Scientist: The target is a cyclic nucleotide-binding protein from a Pseudomonadota bacterium: MISVPSGLGSIEGAFGLEERSSFAGANPRGKAMSIEDEIRTLQQIPMFRDLDVSKLKLMAFAGSRIKFRAGDVLFEEGDPPDAVYVILDGEVDVTRSGPAGDVLLARLGKTELIGEIGVLCNKCRNARIIAHTDVQALQIDKMTFMDIIQQVPRLAMAVIRELSERLEKANERLVTRD

The starting minibinder is: QKEEAVILNEEERKKKRKRVKKDIKKLKKMMEKHEKGEGPSVEEAFEFLIKILKMPAQSEEFKELFI

Nothing here is measured in a lab; the structures and the effect of every change are computed predictions.

What does K28Y+I52G do to the binder?

Colleague: Predicted binding is weaker. Binder Tyr28 rests against target Ser164 and hydrogen-bonds to Glu168, but gives up lysine's salt bridge to that glutamate. Binder Gly52 loses isoleucine's contact with target Leu167, and binder Leu27 leaves target Ile160. Glycine also tends to destabilize helices, so either replacement could be responsible.

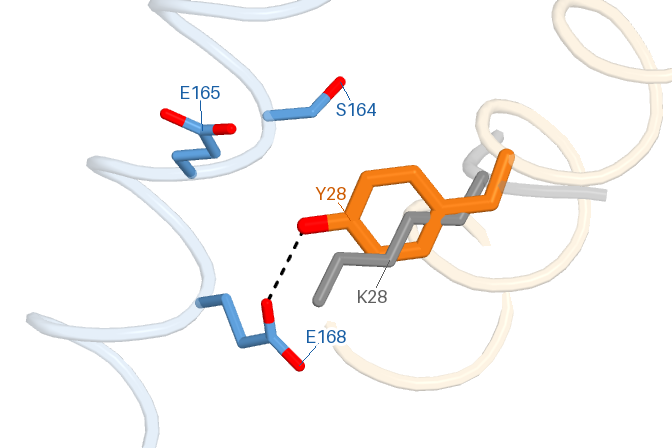
K28Y, with the old side chain gray, the new one orange, and target Ser164, Glu165 and Glu168 blue. Throughout, dashed lines are the polar contacts of just the one model drawn; the text counts only contacts that most of the models share.

Scientist: What about R17I+K28I+M31F+F66V?

Colleague: Predicted binding is far weaker, and the binder cannot be placed reliably. In the starting binder, Met31 lies against target Met157, Ile160 and Arg161, Phe66 against target Ile117, and Arg17 against target Leu174 and Val175. Disturbing these along with the Lys28 salt bridge may remove too much support.

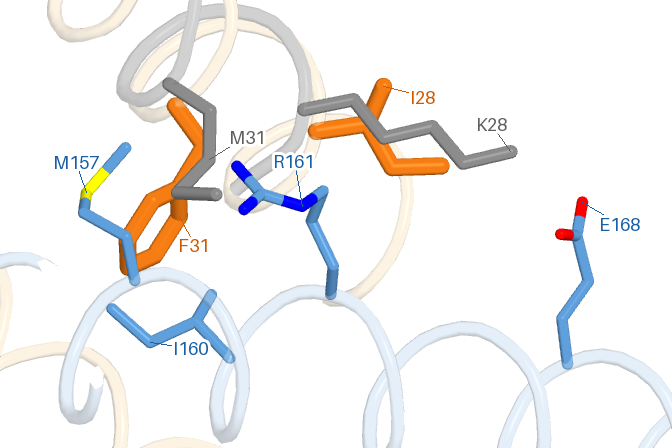
M31F and K28I laid onto the earlier pose, with target Met157, Ile160, Arg161 and Glu168.

Scientist: And I24F+F46Q+E64P+I67V?

Colleague: This gives much weaker predicted binding, again without a dependable pose. Binder Phe46 normally covers a hydrophobic patch including target Leu120, Ile149 and Val159, which polar glutamine probably suits poorly. Proline could also distort the binder's tail, where Ile67 meets target Val94.

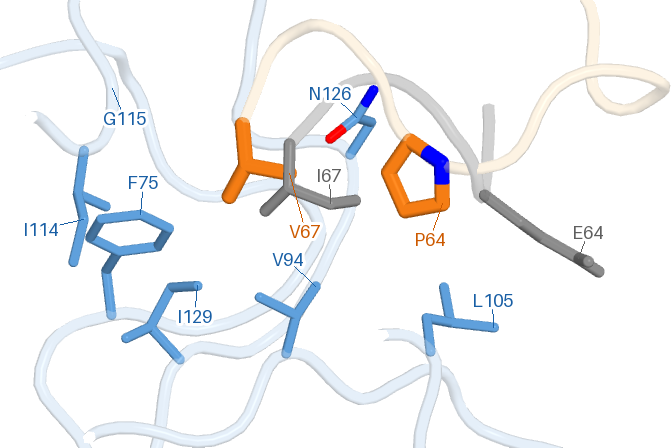
I67V and E64P near target Val94, Leu105, Gly115 and Asn126.

Scientist: How does H34Y+F66L fare?

Colleague: It is predicted to bind more weakly. Binder Tyr34 keeps histidine's contact with target Met157. Binder Leu66 still meets target Ile117, but lacks Phe66's backbone hydrogen bond to target Asn126, suggesting a less well seated tail.

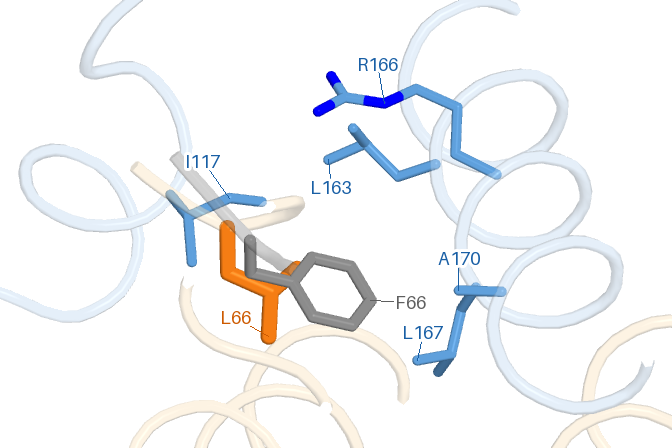
F66L near target Ile117, Leu163 and Leu167.

Scientist: What happens with E10K+R17K+I24L+E64M?

Colleague: Predicted binding is stronger, and this becomes the running best. Two binder glutamates without steady partners give way to Lys10, touching target Asp178, and Met64, touching target Leu105. That puts a positive side chain by an acid and a hydrophobic one by a leucine. Binder Leu24 adds target Ser164, while binder Lys17 keeps the backbone hydrogen bond to target Asn171 and meets Glu172. Any of these could contribute.

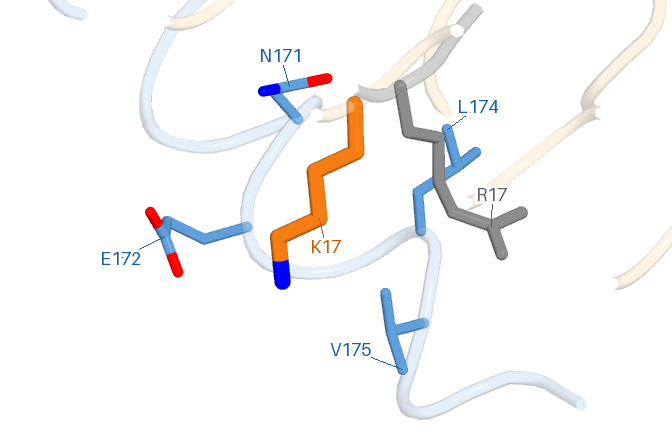
R17K near target Asn171, Glu172, Leu174 and Val175.

Scientist: From there, what does K21R+A45S+E61Q+L65F do?

Colleague: It weakens predicted binding. Binder Arg21 gains a salt bridge to target Glu172, and binder Ser45, like alanine, only grazes target Ile160. But binder Gln61 loses target Ala170 and Arg173, and Phe65 merely brushes target Arg166, where leucine covers Arg166, Leu167 and Ala170. The tail's losses seem to outweigh the bridge.

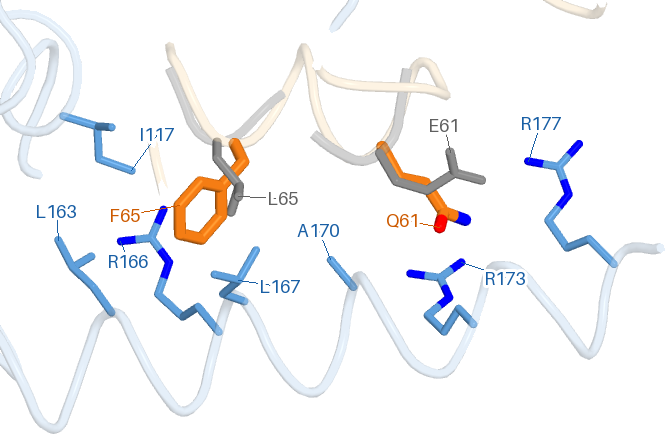
L65F and E61Q near target Arg166, Leu167, Ala170 and Arg173.

Scientist: What about A5L+K21R?

Colleague: Predicted binding is about the same, so neither is kept. Binder position 5 has no steady partner either way, and Arg21 again bridges to target Glu172 without evident benefit. That points to the other three replacements for the previous loss.

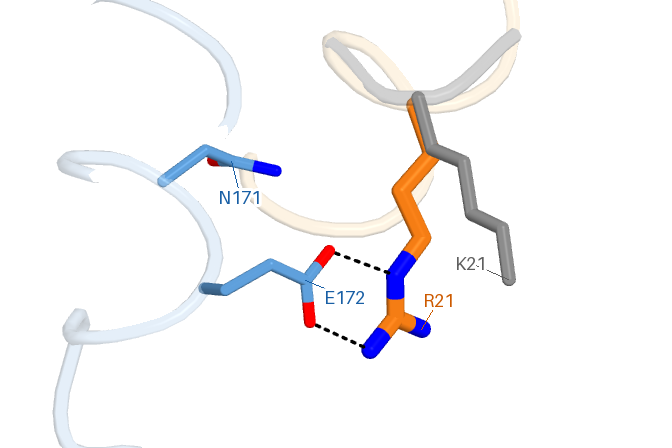
K21R near target Asn171 and Glu172.

Scientist: And P56V+K63M?

Colleague: Stronger predicted binding makes this the running best. Binder Met63 keeps the backbone hydrogen bond to target Asn126 and adds packing against Arg96 and Leu105. An uncharged chain plausibly suits that arginine and leucine better than lysine does. Binder Val56 only skims target Leu167, though removing proline may relax the second helix. Binder Lys2 also gains bonds to target Glu77 and Ser97. Neither replacement can take sole credit.

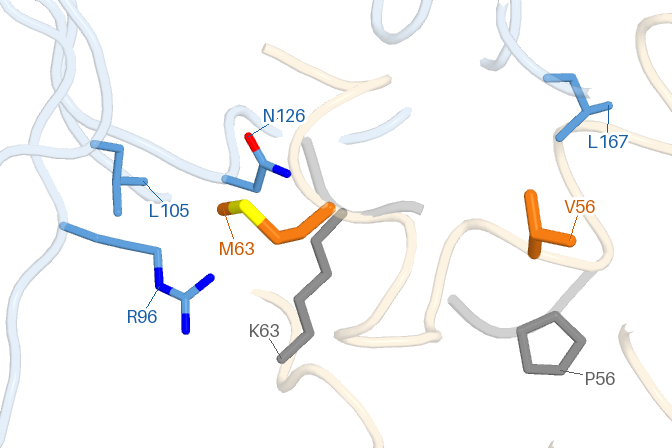
K63M and P56V near target Arg96, Leu105, Asn126 and Leu167.

Scientist: How does I50K+F62I compare with that?

Colleague: Predicted binding is far weaker. Binder Phe62 spans target Leu167, Ala170, Asn171 and Leu174, whereas the smaller isoleucine holds only Leu174. Binder Lys50 nearly loses the contact isoleucine makes with target Leu120. Both replacements appear to cost hydrophobic packing.

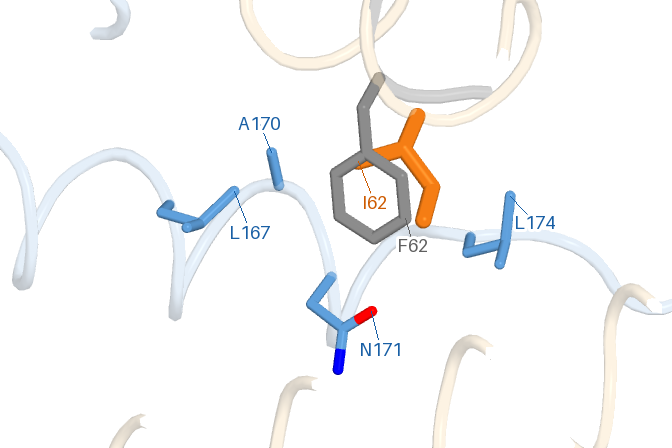
F62I near target Leu167, Ala170, Asn171 and Leu174.

Scientist: What comes of Q1S+F46L?

Colleague: There is no clear change in predicted binding, and the running best stays. Binder Ser1 drops a faint contact with target Gly78. Binder Leu46 keeps target Ile160 but loses Ile149 and Val159, so a smaller hydrophobic side chain seems tolerable here.

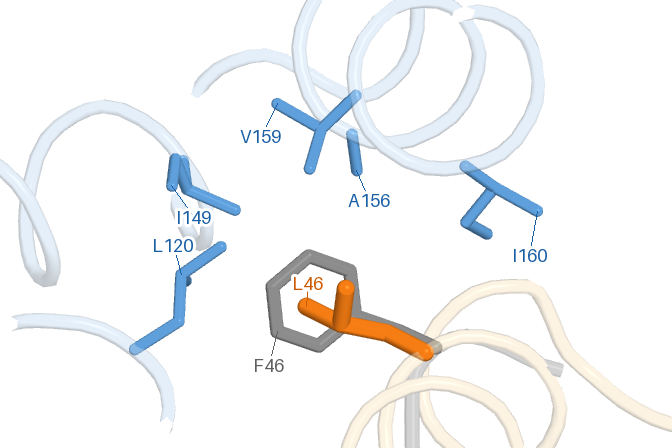
F46L near target Ile149, Val159 and Ile160.

Scientist: And Q1S+A5L?

Colleague: Predicted binding holds about level, and neither is carried forward. Binder Ser1 has no steady partner, while Leu5 now reaches target Arg96. Salt bridges from binder Lys2 to target Glu77 and from binder Glu60 to target Arg96 disappear, so they may be dispensable or offset by the new contact.

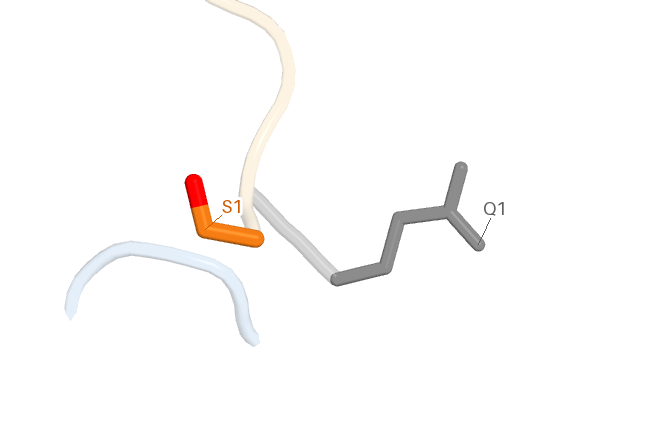
Q1S, with the old binder laid onto the new pose and no target residue close enough to draw.

Scientist: What does R13E+K14N+K28I+I50E do?

Colleague: It makes predicted binding much weaker. Binder Glu13 loses arginine's packing against target Leu174 and Val175 and its hydrogen bond to the Val175 backbone. Binder Glu50 hardly reaches target Leu120, another hint that charge is unsuitable there. Binder Asn14 hydrogen-bonds to target Thr176 in place of lysine's packing, and position 28 has no steady partner either way, making positions 13 and 50 the likelier causes.

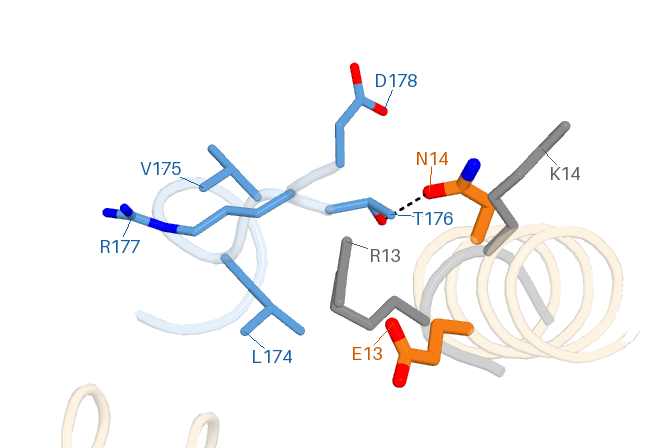
R13E and K14N near target Leu174, Val175 and Thr176.

Scientist: How about L27V+A45K+F46L+L65F?

Colleague: Predicted binding is far weaker, and the pose shifts. Binder Val27 largely withdraws from target Ile160, Lys45 meets target Met157, and Leu46 leaves its hydrophobic patch for target Gln150. Binder Phe65 trades target Arg166 and Leu167 for Arg173. Since F46L is tolerated alongside Q1S, the other replacements or their combination probably cause the shift.

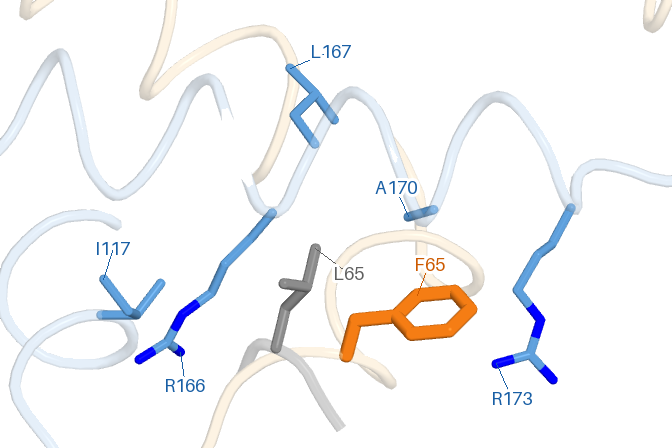
L65F near target Arg166, Leu167, Ala170 and Arg173.

Scientist: What about Q58N+S59A?

Colleague: Predicted binding is essentially unchanged, so the running best stands. Binder Asn58 turns a glancing contact with target Lys123 into a hydrogen bond, while binder Lys2 loses its own to target Ser97, perhaps an even trade. Binder position 59 remains unengaged.

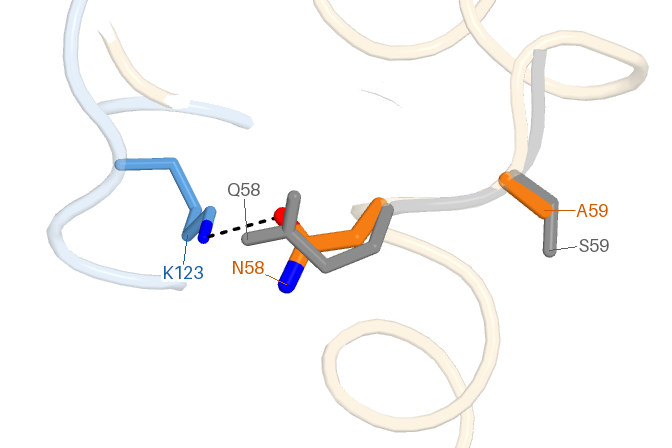
Q58N and S59A near target Lys123.

Scientist: And V20Q+L24V+M31F+I67M?

Colleague: This variant has far weaker predicted binding and no trustworthy placement. In the running best, Val20 and Leu24 share target Leu167, and Ile67 nestles against target Val94 and Ala127, its backbone bonded to Gly115. Changing their polarity or shape may spoil that fit. Both variants containing M31F lose their pose, but neither isolates it.

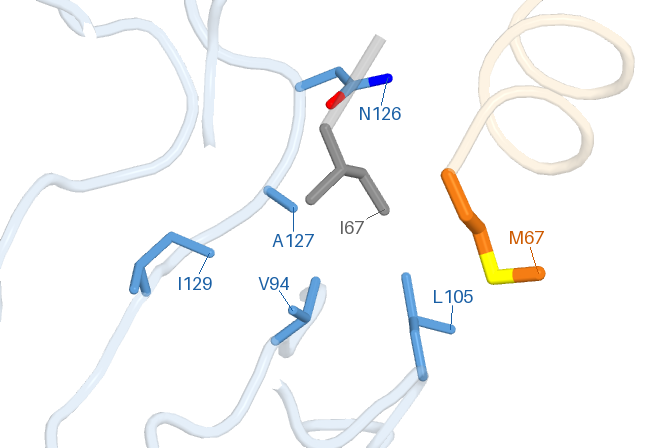
I67M laid onto the earlier pose, with target Val94, Leu105 and Ala127.

Scientist: How does V20L+F46W+E60W+M64I fare?

Colleague: Binding is predicted to be weaker. Binder Trp46 gains target Leu120 and Ala156 but loses Val159. Binder Leu20 loses target Leu167, Trp60 forfeits the salt bridge to target Arg96, and Ile64 scarcely reaches target Leu105. The larger ring apparently cannot make up for those losses.

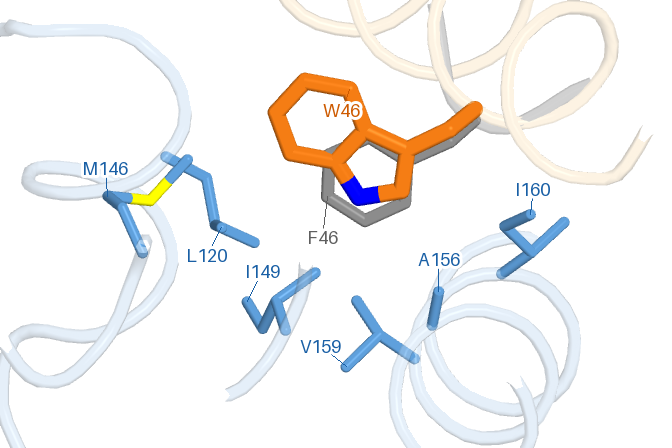
F46W near target Leu120, Ile149, Ala156 and Ile160.

Scientist: What happens with A5L+K14R?

Colleague: Predicted binding stays much the same, and neither is kept. Binder Arg14 preserves lysine's charge and its contact with target Thr176. Binder Leu5 again meets target Arg96 as the salt bridges from binder Lys2 and Glu60 drop away.

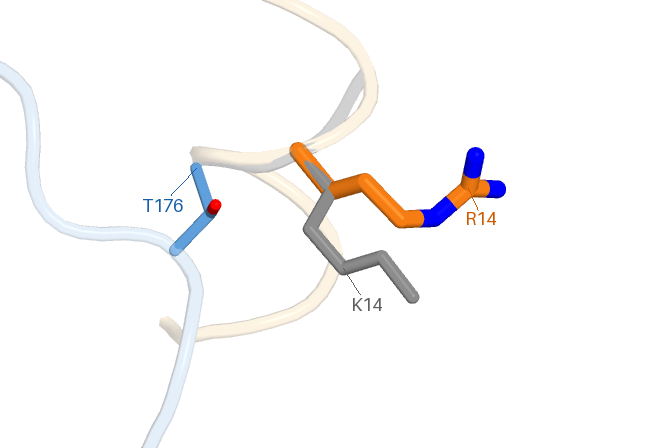
K14R near target Thr176.

Scientist: Which design is best overall?

Colleague: The one carrying E10K+R17K+I24L+E64M and P56V+K63M, with a confidently modelled interface and far stronger predicted binding than the start: QKEEAVILNKEERKKKKKRVKKDLKKLKKMMEKHEKGEGPSVEEAFEFLIKILKMVAQSEEFMMLFI

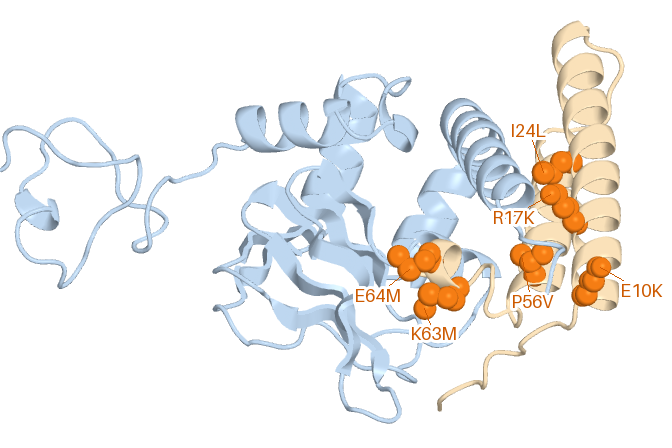
The final complex, with the target pale blue, the binder pale orange and the side chains changed from the start as orange spheres.

Scientist: What does this target want from a binder?

Colleague: The predictions favor a hydrophobic face along the target helix from Met157 to Asn171, supplied by binder Val20, Leu24, Leu27, Met31, Val42, Phe46, Leu49 and Ile52. Leucine also serves at position 46. Binder Ile50 and Leu53 extend that face to target Leu120, Ile117 and Cys121.

In the binder's tail, they favor aromatic Phe62 and Phe66, aliphatic Leu65 and Ile67, and methionines at 63 and 64 beside target Leu105, with backbone hydrogen bonds to target Asn126 and Gly115. Long, positive side chains at binder positions 10, 13 and 17 appear to suit the target's end, from Asn171 to Asp178.

The predictions disfavor variants that put charge at binder position 50, glutamine at 20 or 46, glutamate at 13, glycine at 52, phenylalanine at 31 or 65, or smaller side chains at 62 or 66. These are inferences, since every variant combines replacements. An added salt bridge or hydrogen bond at the edge brings no clear predicted gain, so preserving the hydrophobic fit comes first.